# Fitting a minibinder to a Nocardioides DUF5642 protein

The binder covers a face of β-strands and bordering loops on a DUF5642 domain-containing protein from Nocardioides. Tyrosines and small side chains line the strands, while the loops carry many charged groups. The 87-residue binder lays its second and third helices on this surface, with an acidic tail alongside.

Target sequence: MRRLVLACALALTVSGCSQEAPPASTPGAPSASTSASPSASATTIPESFPLADGMAMYDRVDVSPRTIGMRALDFCGRKPLRGLKPADRLAAEASGEESASTRDLMLFDDADPPAAVLDDIRAAAAACPAQETGPGSRLLTEVRDSTLGPDAATVLHTYEQDGAIGIGAEIIDVVRVGRALLVTSAYAEWDPRTSLDDGISEQAEQLETIVAAMSIFADG

Starting binder: MFFLKKLKNLDPEERRQKLFAFAFLELFLFNVDAVKATKVIQEVREFIIENPDADPDELEEAFQEAIEDAIEDNDDDDDYFDDDDDD

Predicted complex (target, then binder):
């Protein structure tokens, strides 16, 4: 068992947030602006992609092209993110005192794989409104339409113990723009009866800028 | 460890109320899904109930052990490749 490595891994993610000082454009910015068009960068996510936008309020933020793991989803044994092989990937993760968030952006060679993954997530979550996770313990799942667009969904996880709904929820947002798929997750101590709807709106607001930036992948 | 520090600073009732949040947040950063995270919550709950006077170091050890067990049982391949279906 190598659990001591666990603490070291957390320490390594601390360095991602502290050096964003330079703007996205390099020194040669005023010449030939994107004459190459968005399709010229179809297999890579730009270094300037703003995946961590809005995460500065967390105590720790990290952005990595390929070293952060993918957030796992499990809906009654169906695992829609298992075995994906995107052409490029960028991940961000953040944590604070009582909350955490991840964002996983995947770029594929064409639009069919990300569309299929979005449909699979919708279907798997909708078919799994509850799953037993131990004695008297249930994970509840709800699928909602997303304000982030027609190719988007919000999936909620809430928790029940001995018939009582607990505090804390996970808000999962999934958005496809062309050949790109964004899967985000946020956990906080939202109350399913009072504050969860505010959390859903807040997450969608934070993601609007990122979804707009994904338009560079919208070639069809 | 950030979340272990929060756990040991709470009185016993607050620790019980925060069990799920603390276990979930730790496992969240290792991409363990919500199903597996609730298993860790059950283990940490049992430890705290059976050891109401545990000091912060004892809580840290129990929490780390439960996290290690949950991560090891889930196989590191679930978030990228899953070569077997252990139903």
């Amino acid at each position: 068992m190598r659990r001591l490595v666990l603490a070291c891994a957390l320490a390594l993610t601390v360095s991602g947030c502290s050096q964003e000082a330079p703007p996205a454009s390099t020194p040669g910015a005023p010449s030939a602006s994107t004459s190459a068009s968005p399709s010229a960068s179809a297999t890579t996510i730009p270094e300037s992609f703003p995946l961590a936008d809005g995460m500065a309020m967390y105590d720790r933020v990290d952005v990595s092209p390929r070293t952060i793991g993918m957030r796992a989803l499990d809906f009654c044994g169906r695992k829609p993110l298992r075995g994906l092989k995107p052409a490029d990937r960028l991940a961000a993760e953040a944590s604070g005192e009582e909350s955490a968030s991840t964002r996983d952006l995947m770029l594929f060679d064409d639009a069919d794989p990300p569309a299929a993954v979005l449909d699979d997530i919708r279907a798997a979550a909708a078919a799994c409104p509850a799953q037993e996770t131990g004695p008297g313990s249930r994970l509840l799942t709800e699928v909602r339409d997303s304000t982030l667009g027609p190719d988007a969904a919000t999936v909620l996880h809430t928790y029940e113990q001995d018939g009582a709904i607990g505090i804390g929820a996970e808000i999962i947002d999934v958005v496809r723009v062309g050949r790109a798929l964004l899967v985000t997750s946020a956990y906080a101590e939202w109350d399913p009866r009072t504050s969860l709807d505010d959390g859903i709106s807040e997450q969608a607001e934070q993601l609007e800028t990122i979804v707009a930036a994904m338009s560079i992948f919208a070639d069809g | 460890m950030f979340f272990l520090k929060k756990l040991k600073n709470l009185d016993p009732e607050e620790r019980r109320q925060k069990l799920f949040a603390f276990a979930f947040l730790e496992l969240f950063l290792f991409n363990v899904d919500a199903v597996k995270a609730t298993k860790v919550i059950q283990e940490v709950r049992e430890f705290i109930i059976e050891n109401p006077d545990a000091d912060p170091d004892e809580l840290e050890e129990a929490f780390q052990e439960a996290i290690e067990d949950a991560i090891e049982d889930n196989d590191d391949d679930d978030d990228y490749f899953d070569d077997d279906d252990d139903d």

All structures and binding outcomes here are computed predictions, and none is an experimental measurement. Each mutant is built from and compared with the template, the best design so far.

## Helix 2, its neighbors and the tail

Problem: What do Leu27Tyr in helix 2 and Asp82Glu in the tail do together?

Solution: The mutant scores far below the template and has no reliable modelled placement. Binder Leu27 only grazes target Arg71, and Asp82 has no steady partner, so the old contacts do not explain the drop.

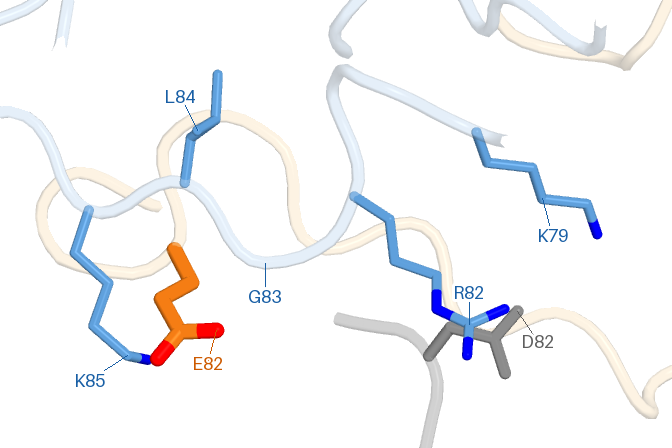
Asp82Glu is overlaid on the template's pose near target Lys79 and Arg82, with the old side chain gray, the new one orange and target residues blue. Only one of the repeated predictions is pictured each time, with dashes for its possible hydrogen bonds; only those that persist from model to model count as bonds in the text.

Problem: How does Phe20Leu in helix 2 fare with Val32Arg in the following loop?

Solution: The pair is predicted to destabilize the complex greatly, leaving its geometry uncertain. Binder Phe20 rests against target Tyr159 and Tyr187, and Val32's backbone hydrogen-bonds to target Arg71. Losing aromatic packing or bringing two arginines together could be responsible.

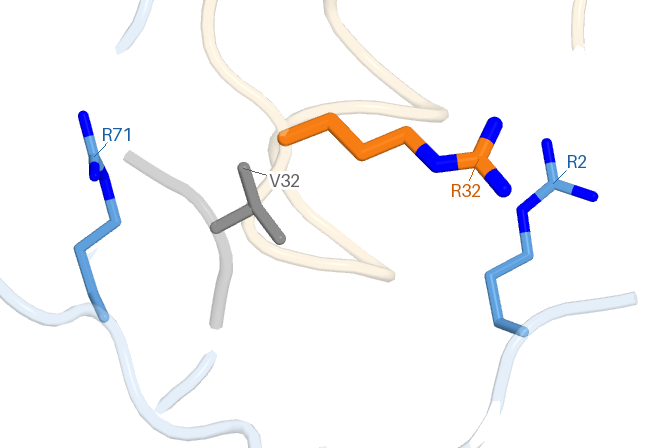
Val32Arg is shown with target Arg2 and Arg71.

Problem: What follows from Leu27Phe plus Thr38Val in helix 3?

Solution: This mutant scores far below the template, with no dependable pose. Binder Thr38 touches target Thr133 and Tyr159, and valine replaces its hydroxyl with a methyl. That lost polarity or the extra bulk at position 27 may matter.

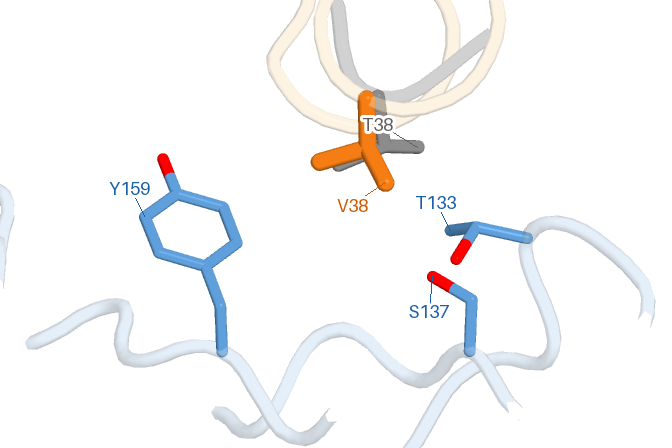
Thr38Val is shown with target Thr133, Ser137 and Tyr159.

Problem: What about two methionines, Leu27Met and the tail mutation Tyr80Met?

Solution: Strong destabilization is predicted, and the new contacts are unclear. Binder Tyr80 shares a backbone hydrogen bond with target Gly83, which methionine could in principle keep. Leu27 is a suspect in three losses, though it never changes alone.

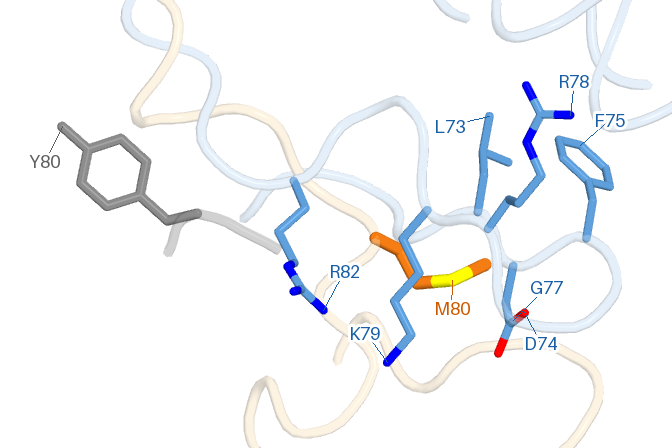
Tyr80Met is overlaid on the template's pose near target Leu73, Lys79 and Arg82.

Problem: How does the binder respond to Glu26Gln in helix 2 and Asp78Thr in the tail?

Solution: It scores below the template and cannot be placed with confidence. Binder Glu26 has no steady contact, but Asp78 forms a salt bridge with target Lys79. Neutral threonine cannot replace that pairing, a plausible cost.

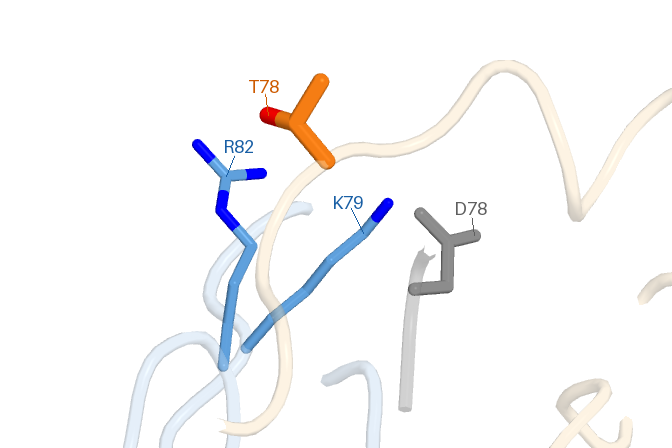
Asp78Thr is overlaid on the template's pose beside target Lys79 and Arg82.

Problem: What happens with Asn31Met, in the loop after helix 2, and Asp82Met?

Solution: The complex is predicted to be much less stable, with no trustworthy arrangement. Binder Asn31 hydrogen-bonds to the backbone of target Gly69 and Arg71. A longer, nonpolar side chain may fit poorly against those polar groups.

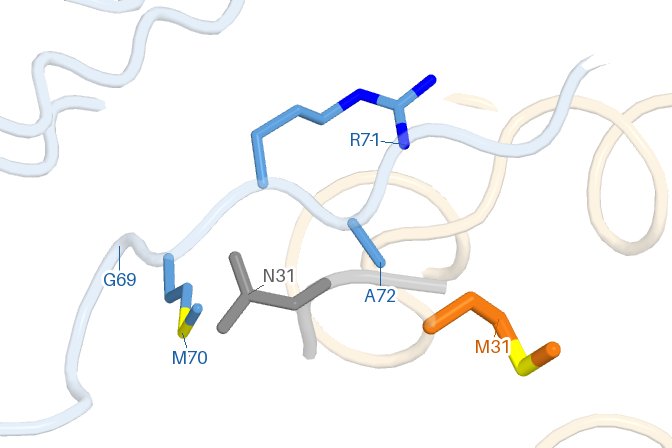
Asn31Met is shown with target Gly69, Met70, Arg71 and Ala72.

Problem: Where does Phe28Ile in helix 2, joined by Asn31Gly, leave the design?

Solution: It scores about level, and the template stays. Binder Phe28 lies against target Arg71 and strand residues including Thr102, Ser185 and Tyr187. Isoleucine and glycine only brush the target, and binder Leu29 loses target Ser95. These thinner contacts do not explain the tie, which suggests that Asn31's hydrogen bonds are dispensable.

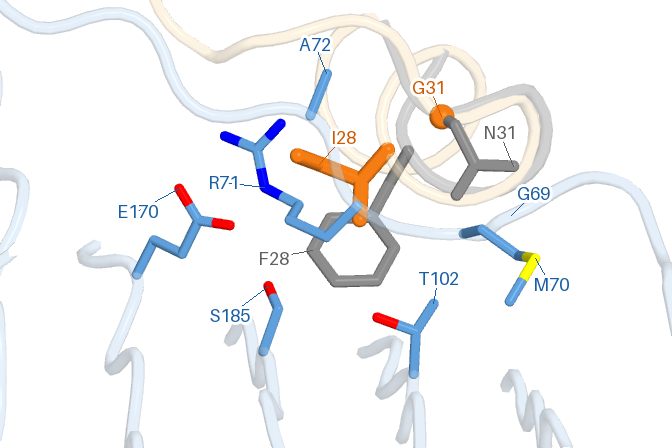
Phe28Ile and Asn31Gly are shown with target Gly69, Arg71, Thr102 and Ser185.

Problem: What is the effect of Leu25Phe in helix 2 with Glu68Thr in helix 4?

Solution: The pair is predicted to destabilize the complex, and its pose is unresolved. Binder Leu25 fits against target Glu98, Ser99, Ala100 and Tyr187, while Glu68 has no steady contact. A rigid ring may be too large for the leucine's place.

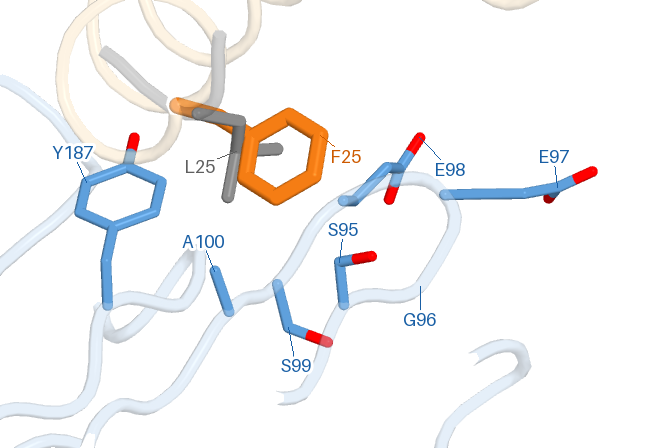
Leu25Phe is shown with target Glu98, Ser99, Ala100 and Tyr187.

Problem: How do Leu29Gln, at the end of helix 2, and Glu68Leu compare?

Solution: Predicted stability is essentially unchanged, and neither is kept. Glutamine gives up the leucine's contact with target Ser95, and binder position 68 still has no partner. That contact apparently contributes little.

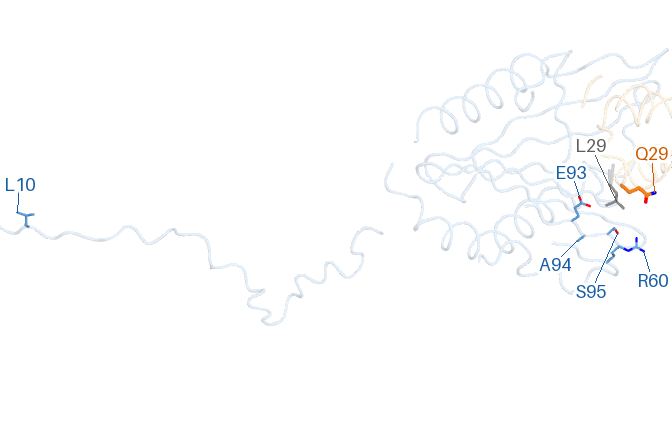
Leu29Gln is shown with target Glu93, Ala94 and Ser95.

## Helix 3 and the rim of the site

Problem: What comes of Lys in place of Leu at the end of helix 2, Leu29Lys, together with Gln42His in helix 3?

Solution: The mutant scores far above the template and replaces it. Binder Lys29 keeps target Ser95 and adds a hydrogen bond to the Gly96 backbone. Where Gln42 made glancing contact, His42 settles against target Gly134, Pro135 and Ser137, hydrogen-bonding to the serine. Binder Asn31 loses some packing, but either new polar anchor may outweigh that.

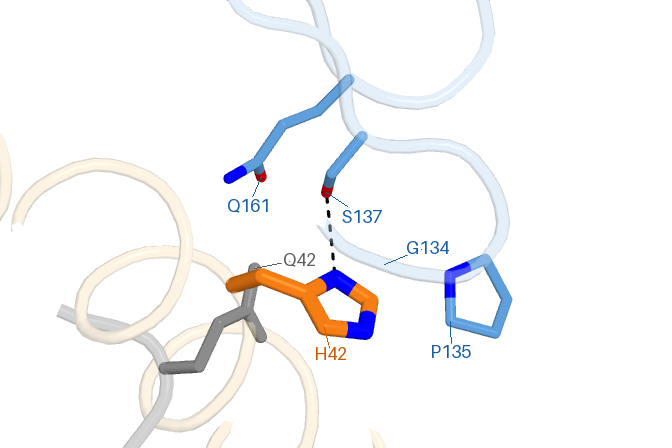
Gln42His is shown with target Gly134, Pro135, Ser137 and Gln161.

Problem: How does this template take Arg45His in helix 3 and Asp86Asn in the tail?

Solution: The pair is predicted to stabilize the complex and is carried forward. Binder His45 still touches target Gln161, trading arginine's salt bridge with Asp162 for a hydrogen bond. Position 86 remains unengaged. New contacts elsewhere, including binder Ile41 against target Tyr159, suggest that the helices seat differently.

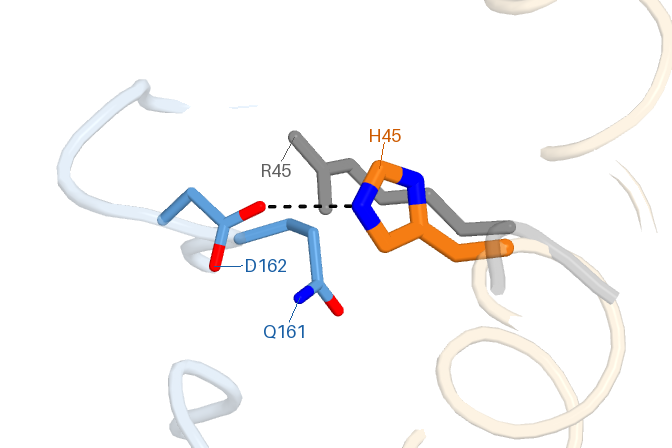
Arg45His is shown with target Gln161 and Asp162.

## The strand face and its flanking loops

Problem: What do Gln17Tyr and Phe28Leu, both in helix 2, bring?

Solution: Together they score far below the template. Binder Tyr17 keeps glutamine's contact with target Ile167 and adds a hydrogen bond to Glu189. Leu28, however, retains only target Arg71, and binder Leu25 loses target Tyr187. Lost strand packing may contribute, but the earlier tie with isoleucine at 28 leaves the cause open.

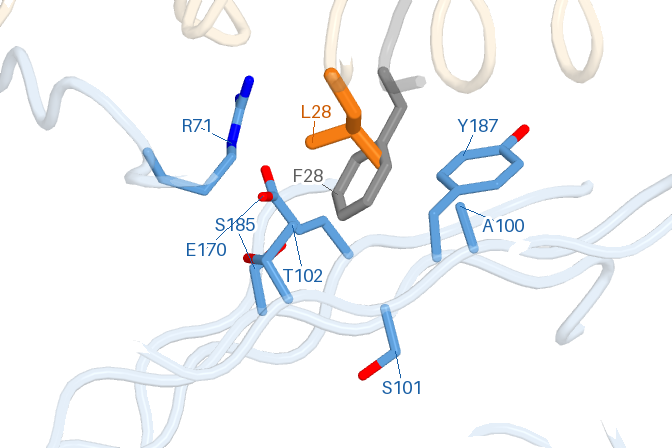
Phe28Leu is shown with target Arg71, Thr102, Ser185 and Tyr187.

Problem: What if Phe24Tyr in helix 2 accompanies Asp82Tyr?

Solution: Scoring above the template, this mutant takes its place. Binder Tyr24 keeps the ring against target Tyr187 and gains a hydrogen bond to Glu170, whose carboxylate suits a hydroxyl donor. Binder Gln17 also gains a hydrogen bond to target Tyr159, and binder Phe81 meets target Leu84. Tyr82 has no steady contact, though its share cannot be separated.

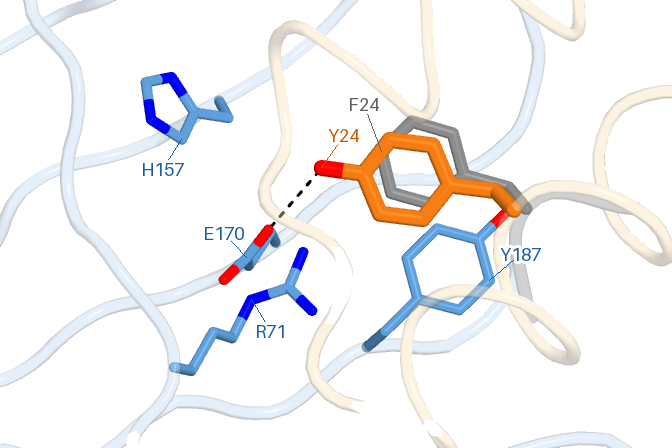
Phe24Tyr is shown with target Arg71, His157, Glu170 and Tyr187.

Problem: How do Asp33Ala, just before helix 3, and Asp79Pro in the tail turn out?

Solution: They are predicted to destabilize the complex. Alanine keeps target Ala72 and removes a like charge near Asp74, while proline gains contact with target Arg82. Yet binder Gln17 loses its hydrogen bond to target Tyr159, and binder Asn31 and Phe81 lose some packing. Those losses may outweigh the local gains.

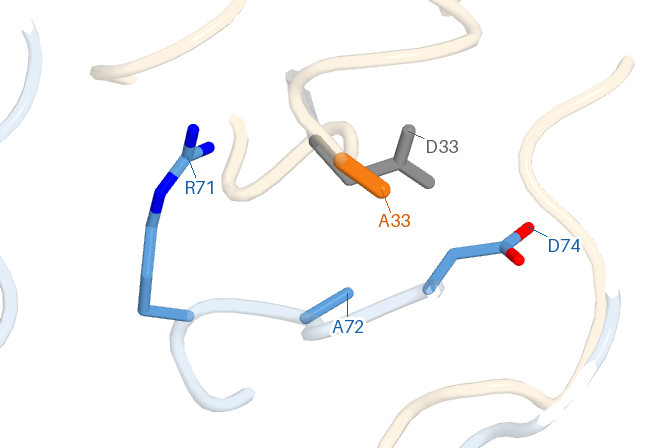
Asp33Ala is shown with target Arg71, Ala72 and Asp74.

Problem: What results from Ala21Phe and Phe28Tyr in helix 2?

Solution: The mutant scores about even with the template, which is retained. Binder Phe21 extends alanine's contact with target Glu189 to neighbors including Glu98 and Tyr187. Tyr28 keeps most of the ring's packing and hydrogen-bonds to target Thr102 and Ser185. Contacts lost by binder Leu25 and Phe81 may offset these additions.

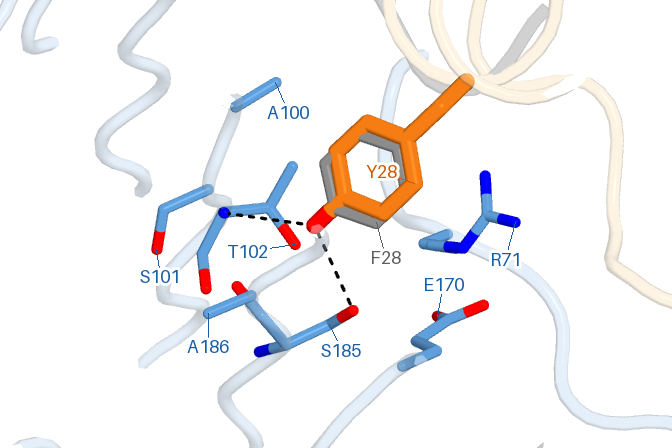
Phe28Tyr is shown with target Arg71, Thr102, Glu170 and Ser185.

## The whole interface

The best design scores far above the start and carries Phe24Tyr, Leu29Lys, Gln42His, Arg45His, Asp82Tyr and Asp86Asn.

Final binder: MFFLKKLKNLDPEERRQKLFAFAYLELFKFNVDAVKATKVIHEVHEFIIENPDADPDELEEAFQEAIEDAIEDNDDDDDYFYDDDND

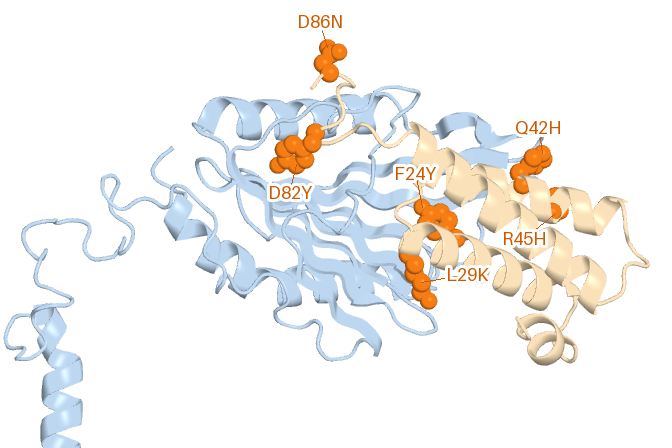
The final complex is shown with the target pale blue, the binder pale orange and the side chains that differ from the start as orange spheres.

The predictions favor a helix 2 that presents aromatic rings to the strands: Phe20 against target Tyr159, Tyr24 against Tyr187 with a hydrogen bond to Glu170, and phenylalanine or tyrosine at 28 near target Thr102 and Ser185. Leucine suits position 25. Around the rim they favor hydrogen-bonding side chains, with Lys29 toward target Gly96, His42 by target Pro135 and Ser137, and His45 toward target Asp162. In the tail, Tyr80 and Phe81 supply broad modelled packing.

The predictions also favor keeping binder Gln17, Leu27, Val32, Asp33, Thr38 and Asp78, and avoiding leucine at 20 or 28, phenylalanine at 25, methionine at 31 or 80, and proline at 79. Because the mutations come in pairs, each single-residue preference remains an inference.